User: The target is curli production assembly/transport component CsgE, from Flavobacterium.

Target sequence: MRGIITDDTKTKMGKDFYDRYYYKYNDIGINADKIVTIGEEYSFARNTAITVSIDNEVIYEFLARPDDEFLDAVAEESVNATFTYLKEKEKERKYFTQY

Starting nanobody, numbered sequentially along the chain: EVQLLESGGGEVQPGGSLRLSCAASGFTLSTYVTSWYRQAPGKQREWVSTIFVIGSISYAESVKGRFTISRDNAKNTLYLQMSSLRAEDTAVYYCAAKDPSEGPVNIRYLSDGAYWGQGTLVTVKP

Predicted starting complex, target first:
């Protein structure tokens, strides 16, 4: 509930991404009433895809790699994408609801 | 060589329906994130809908309930079924695909490395 960020990952690498995302998310200080979910699913090609979802809408997806530099980069980019998405959603809500 | 070829655009009356197709060659659609975007004259390109590699589907708020994205893996073709069309749906529609193994995919902004078709025009008559 207070869980701004839910961990639905399945592997150690997924958990590693979640931890990086969680730290960077809190560092930015995003104050939203949305639920973020970090998910992990096998693709048909035997790779795993990690997703970031806000209120069950996937906004960011990548194929997992066991590479610290890569995981840190996607964590930072995905937190920034989360921030941008939340700002655009708030602007869209005001536009459509204030008519 | 990787190619995306849209078809199915045309003129339609308000309230009408069209189905857009995007035939892919040179890669397997189901292993890519695949999307529709549109661009009305004088406006910025706008995201419409996406199918992610994991099979999740998302729609822009402006088209929810009226448009349906789908994929036929046997034909390697992405579709956009459009119904209850309105004047504001007039635009050139583009299909796009991004290999998530070559970089992450942001739903609202496709980075470099995405493939784009040349577009198909949809006109909803006044």
């Amino acid at each position: 509930m207070r869980g701004i960020i839910t961990d639905d990952t399945k592997t150690k690498m997924g958990k590693d991404f979640y931890d990086r995302y969680y730290y960077k998310y809190n560092d930015i200080g995003i104050n939203a009433d949305k639920i973020v979910t970090i998910g992990e699913e096998y693709s048909f090609a035997r790779n795993t895809a990690i997703t970031v979802s806000i209120d069950n809408e996937v906004i960011y997806e990548f194929l997992a790699r066991p590479d610290d530099e890569f995981l840190d980069a996607v964590a930072e980019e995905s937190v920034n994408a989360t921030f941008t998405y939340l700002k655009e959603k708030e602007k869209e809500r005001k536009y459509f609801t204030q008519y | 060589e990787v190619q995306l070829l849209e078809s199915g655009g045309g003129e339609v009356q308000p309230g009408g329906s069209l189905r857009l197709s995007c035939a892919a060659s040179g890669f397997t659609l189901s292993t890519y994130v695949t999307s529709w975007y549109r661009q009305a004259p004088g406006k910025q390109r706008e995201w419409v809908s996406t199918i992610f590699v994991i099979g999740s589907i998302s729609y822009a708020e402006s088209v929810k309930g009226r448009f349906t994205i789908s994929r036929d893996n046997a034909k390697n073709t992405l579709y956009l079924q459009m119904s209850s069309l309105r004047a504001e749906d007039t635009a050139v529609y583009y299909c796009a695909a991004k290999d998530p193994s070559e970089g992450p995919v942001n739903i609202r902004y496709l980075s470099d490395g995405a493939y784009w078709g040349q577009g198909t025009l949809v006109t909803v008559k006044p």

Model: Every structure and binding outcome here comes from prediction, and none has been measured.

User: True or false: the nanobody's S58→A mutant would outperform the starting design in binding the target.

Model: False, it is predicted to underperform. Binder S58, in CDR2, only grazes target E57 and V58, and with alanine the model finds no convincing placement for the binder. The hydroxyl may matter, but such faint contacts do not explain the loss. The start remains the incumbent.

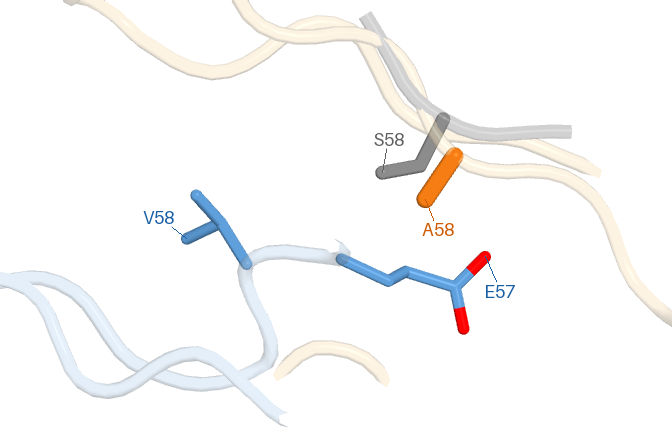
S58→A is shown beside target E57 and V58, with the old side chain gray, the new one orange and target residues blue. Each close-up shows one of several predicted models, with close polar atoms joined by dashes; the text goes by what most predictions agree on, which may be fewer bonds.

User: After P100→L, does binding go down?

Model: No, predicted binding goes up instead. In CDR3, proline rests against target L63, whereas leucine reaches along that strand to cover E61, F62 and L63. Binder N106 also settles against target Y60. The longer hydrophobic side chain probably fills space that proline leaves open. This mutant becomes the incumbent.

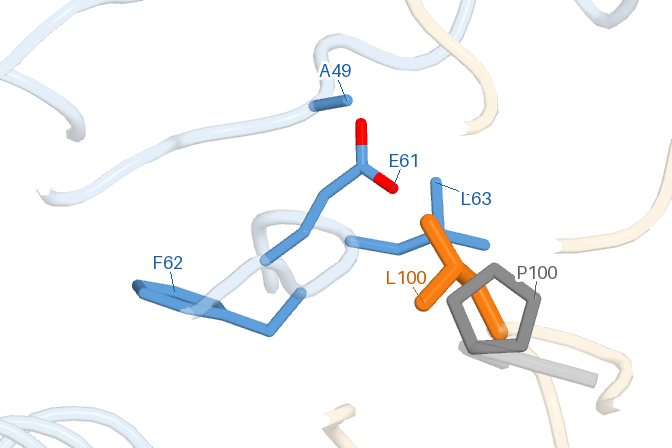
P100→L is shown with target A49, E61, F62 and L63.

User: Before I put V33→I on the order sheet, does it hurt binding?

Model: Yes, predicted binding suffers badly. Binder V33, in CDR1, just brushes target E61, and the isoleucine mutant has no reliably modelled complex. There may be little room for an extra methyl group, though the contacts do not establish that. Valine stays.

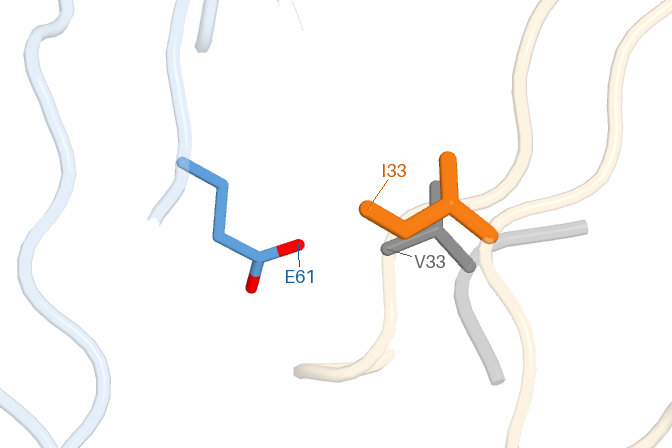
V33→I is shown near target E61.

User: Does R108→L tend to improve or spoil binding?

Model: It seems to do neither in the predictions. The CDR3 arginine lies against target E88 and forms a salt bridge with it, while leucine leans on the target helix at T84 and Y85. Binder S58 also loses its contact with target E57. Hydrophobic packing may roughly repay the lost charge pair, and the incumbent keeps R108.

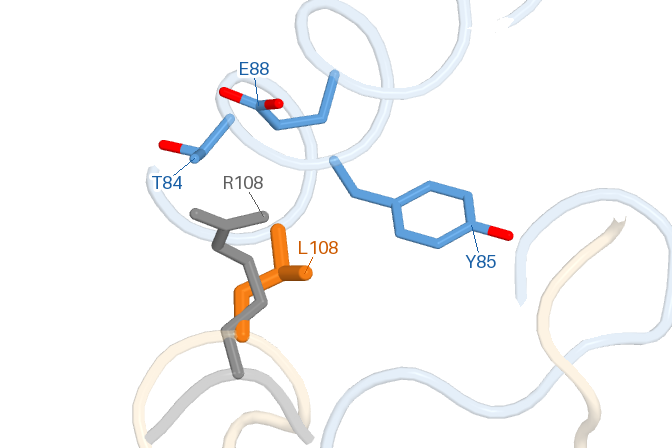
R108→L is shown with target T84, Y85 and E88.

User: Could I107→V cost the binder some of its grip?

Model: No, the modelled grip stays about as before. At this CDR3 position, both residues pack against target I59 and form a backbone-to-backbone hydrogen bond with it. Isoleucine's extra methyl group appears dispensable, but a tie leaves the incumbent unchanged.

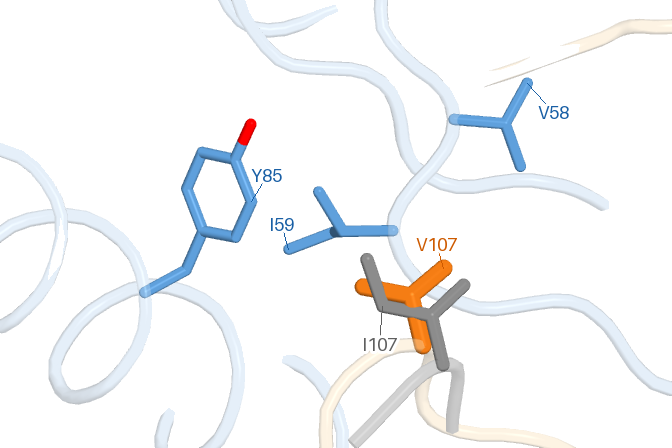
I107→V is shown with target V58, I59 and Y85.

User: True or false: I54→T/S56→T would outperform the incumbent.

Model: False, it is expected to underperform. In CDR2, I54 packs against target E41 and T51 while its backbone hydrogen-bonds to target E61. Threonine adds a side-chain bond to that glutamate but gives up T51. Binder position 56 goes from skimming target V58 to resting on it. The lost packing may outweigh these gains, although the two mutations cannot be judged separately. Neither is kept.

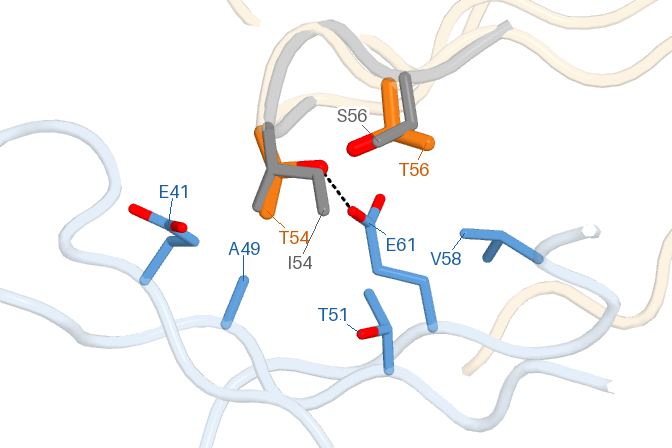
I54→T/S56→T is shown with target E41, A49, T51, V58 and E61.

User: Does binding drop after N106→G?

Model: Yes, it is predicted to drop. The CDR3 asparagine sits against target Y60, whereas glycine scarcely reaches Y60 or I59. Target E57 gains a contact with binder I107 but loses its salt bridge to binder K64. Removing the side chain plausibly costs packing and makes the loop floppier. N106 stays.

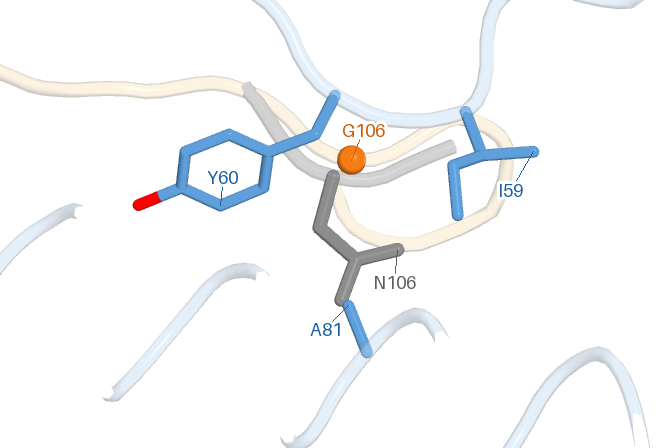
N106→G is shown with target I59, Y60 and A81.

User: Before I order I107→F, tell me: does it hurt binding?

Model: Yes, computed binding suffers. Phenylalanine preserves the backbone bond and packing with target I59 and also reaches target Y85. Elsewhere, binder S56 gains contact with target V58, but binder N106 comes off target Y60. Since isoleucine and valine perform alike here, the bulky ring may be nudging the loop out of place. The incumbent stands.

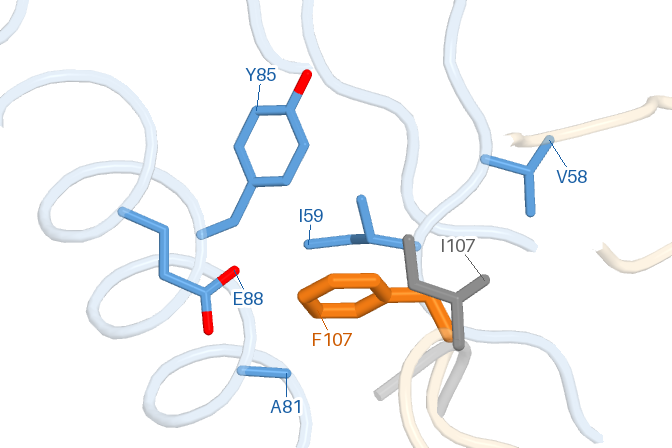
I107→F is shown with target V58, I59, A81, Y85 and E88.

User: Is T31→L/P104→Y likely to improve binding or spoil it?

Model: It is predicted to spoil it severely. In the incumbent, T31 in CDR1 touches target F44, and P104 in CDR3 nestles among target Y60, F62 and V74. The mutant yields no trustworthy bound arrangement. Tyrosine might crowd that patch or cost the loop its rigidity, but leucine could also be responsible. Both are dropped.

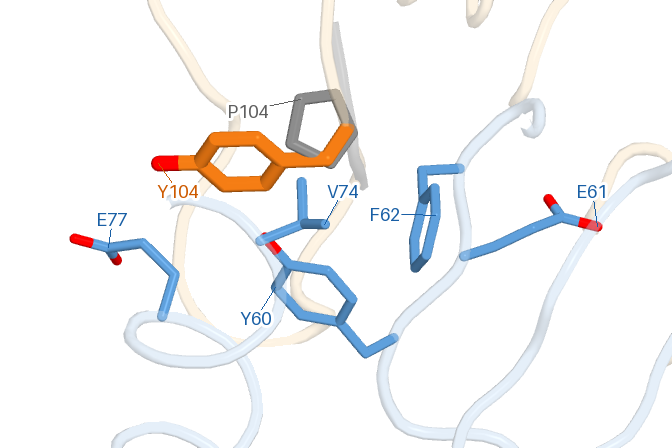
P104→Y is shown with target Y60, E61, F62, V74 and E77.

User: Could L100→R loosen the binder's grip?

Model: Yes, the predicted grip loosens. Arginine still lies against target E61 and L63, adding a salt bridge to the former and a hydrogen bond to target S43, but it loses target F62. Among other shifts, binder R108 pairs with target E92, while binder I54 and N106 leave target E41 and Y60, respectively. The new polar bonds apparently do not make up for leucine's fit, so L100 stays.

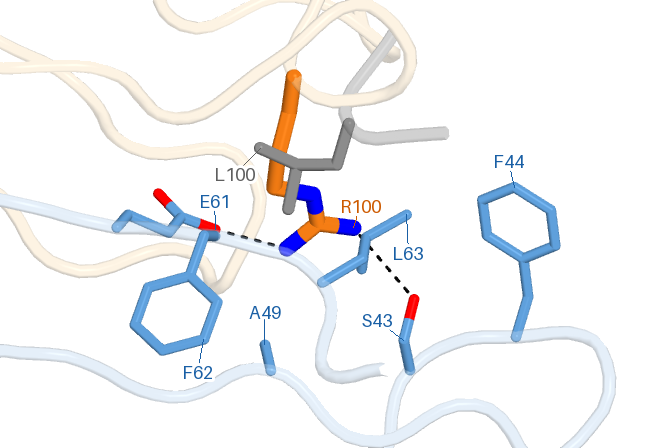
L100→R is shown with target S43, F44, A49, E61, F62 and L63.

User: True or false: P104→S/V105→Q would bind better than the incumbent.

Model: False, it is predicted to bind far worse. Binder P104 covers target Y60, F62 and V74, and binder V105 pairs its backbone with target E61. With both replaced, the binder cannot be placed with confidence. Making this stretch of CDR3 more polar and flexible may undo its packing, though neither mutation is tested alone. Neither is carried forward.

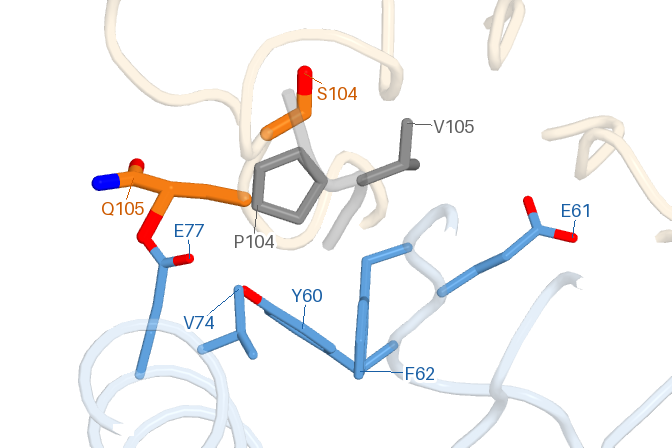
P104→S/V105→Q is shown with target Y60, E61, F62, V74 and E77.

User: With L100→V, does binding go down?

Model: Yes, predicted binding falls sharply. Leucine spans target E61, F62 and L63, while the valine mutant gives no dependable complex. Valine is shorter and branches next to the backbone, so it may lack the reach. With proline and arginine also behind leucine, the position seems to need both length and nonpolar character. L100 is retained.

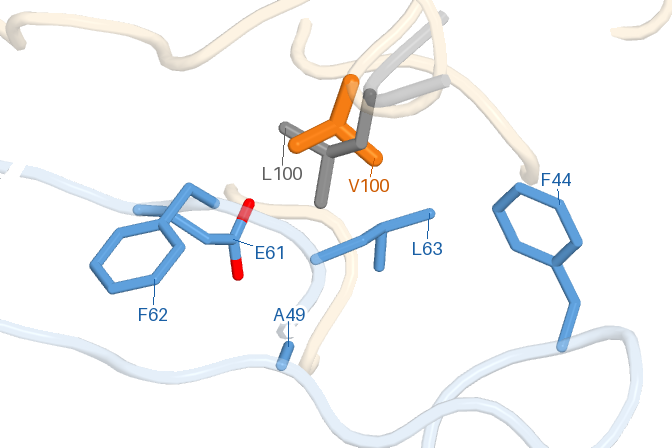
L100→V is shown with target F44, A49, E61, F62 and L63.

User: Before V53→T/I107→V goes on the order sheet, does it hurt binding?

Model: No, it is actually predicted to help. In CDR2, V53 bonds to target E61 through its backbone. Threonine keeps that bond, adds one from its hydroxyl, and packs against target E61 and F44. Binder V107 holds target I59 as isoleucine does, while binder P104 loses target V74. Because I107→V alone ties on the same incumbent, the gain probably comes from V53→T, which offers the glutamate a donor in a valine-like shape. Both mutations enter the new incumbent.

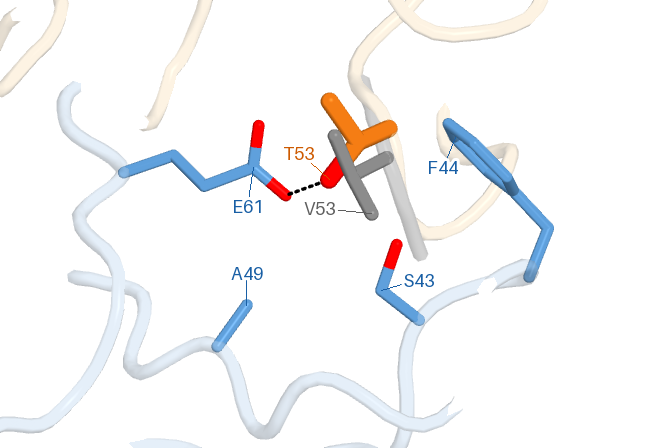
V53→T is shown with target S43, F44, A49 and E61.

User: Would S58→V/S101→G tend to improve or spoil binding?

Model: Neither, as predicted binding is about level. In this incumbent, S58 contacts target E57 and hydrogen-bonds to the backbone of target V58, and valine retains only the E57 contact. In CDR3, position 101 hardly meets the target either way. Binder S56 and P104 gain packing while N106 and Y109 lose some, so the changes may cancel. Both serines stay.

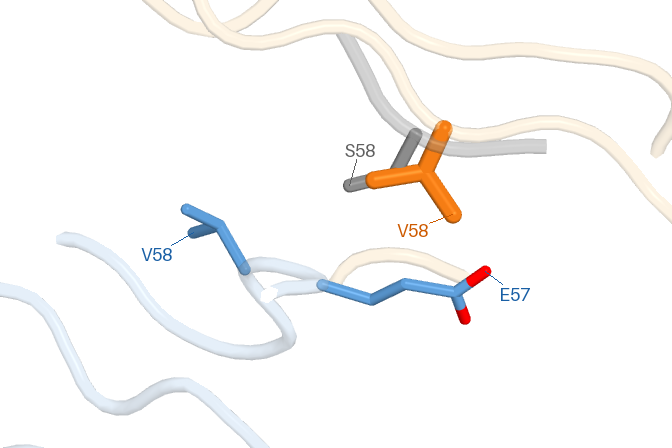
S58→V is shown with target E57 and V58.

User: Could V33→I cost the current incumbent some grip?

Model: Yes, the modelled grip weakens. Either residue only grazes target E61, and binder Y109 loses its contact with target T84. The local contacts offer no explanation, but a loss in both backgrounds suggests that the larger side chain disturbs how the binder's loops sit. V33 stays.

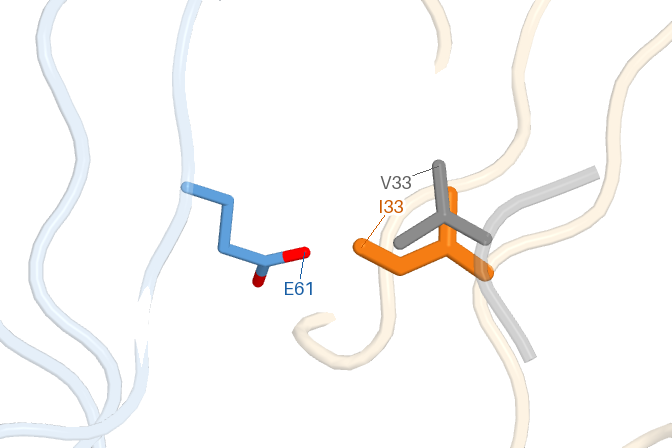
V33→I is shown beside target E61.

User: True or false: V105→W would outperform the incumbent.

Model: True, it is predicted to outperform it. Tryptophan keeps valine's backbone pairing with target E61 and adds packing against target I59. Binder R108 shifts from target Y85 to A81 and T84, and binder Y109 leaves target T84. The broad ring probably covers hydrophobic surface beyond valine's reach. This mutant becomes the incumbent.

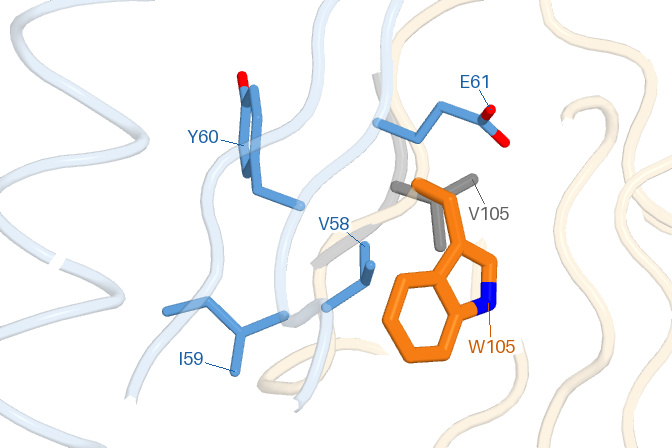
V105→W is shown with target V58, I59, Y60 and E61.

User: Which design comes out best overall?

Model: The one carrying V53→T/P100→L/V105→W/I107→V. It is predicted to bind far better than the start, and its interface is modelled with confidence.

Final sequence: EVQLLESGGGEVQPGGSLRLSCAASGFTLSTYVTSWYRQAPGKQREWVSTIFTIGSISYAESVKGRFTISRDNAKNTLYLQMSSLRAEDTAVYYCAAKDLSEGPWNVRYLSDGAYWGQGTLVTVKP

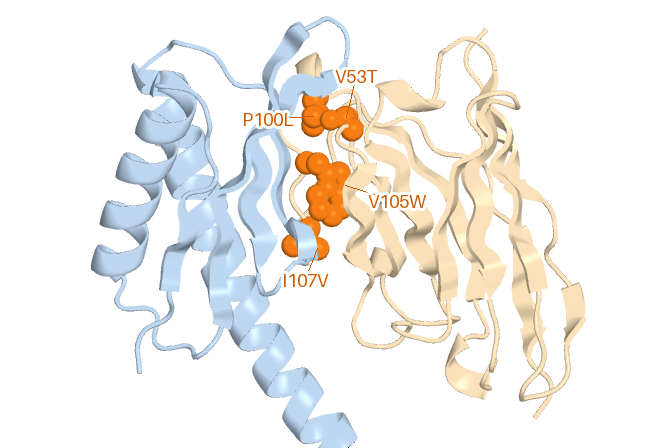
The whole final complex is shown with the target pale blue, the binder pale orange and the side chains that differ from the start as orange spheres.

User: What does this target want from a binder?

Model: The predictions favor a binder that grips the target strand from E57 to L63 with both CDR2 and CDR3. Binder positions 105 and 107 pair their backbones with target E61 and I59, with tryptophan preferred at 105 and valine or isoleucine at 107. Leucine suits binder position 100, where it covers target E61 to L63, and binder P104 and N106 are worth keeping against target Y60.

In CDR2, the predictions favor threonine at 53 as a hydrogen-bond donor to target E61, flanked by hydrophobic F52 and I54. Binder position 108 accepts either arginine or leucine.

On the binder, they argue against proline, valine or arginine at 100, phenylalanine at 107, glycine at 106, isoleucine at 33 and alanine at 58, as well as the paired mutations that replace P104 or I54. A new hydrogen bond or salt bridge seems most useful when it costs that residue none of its packing.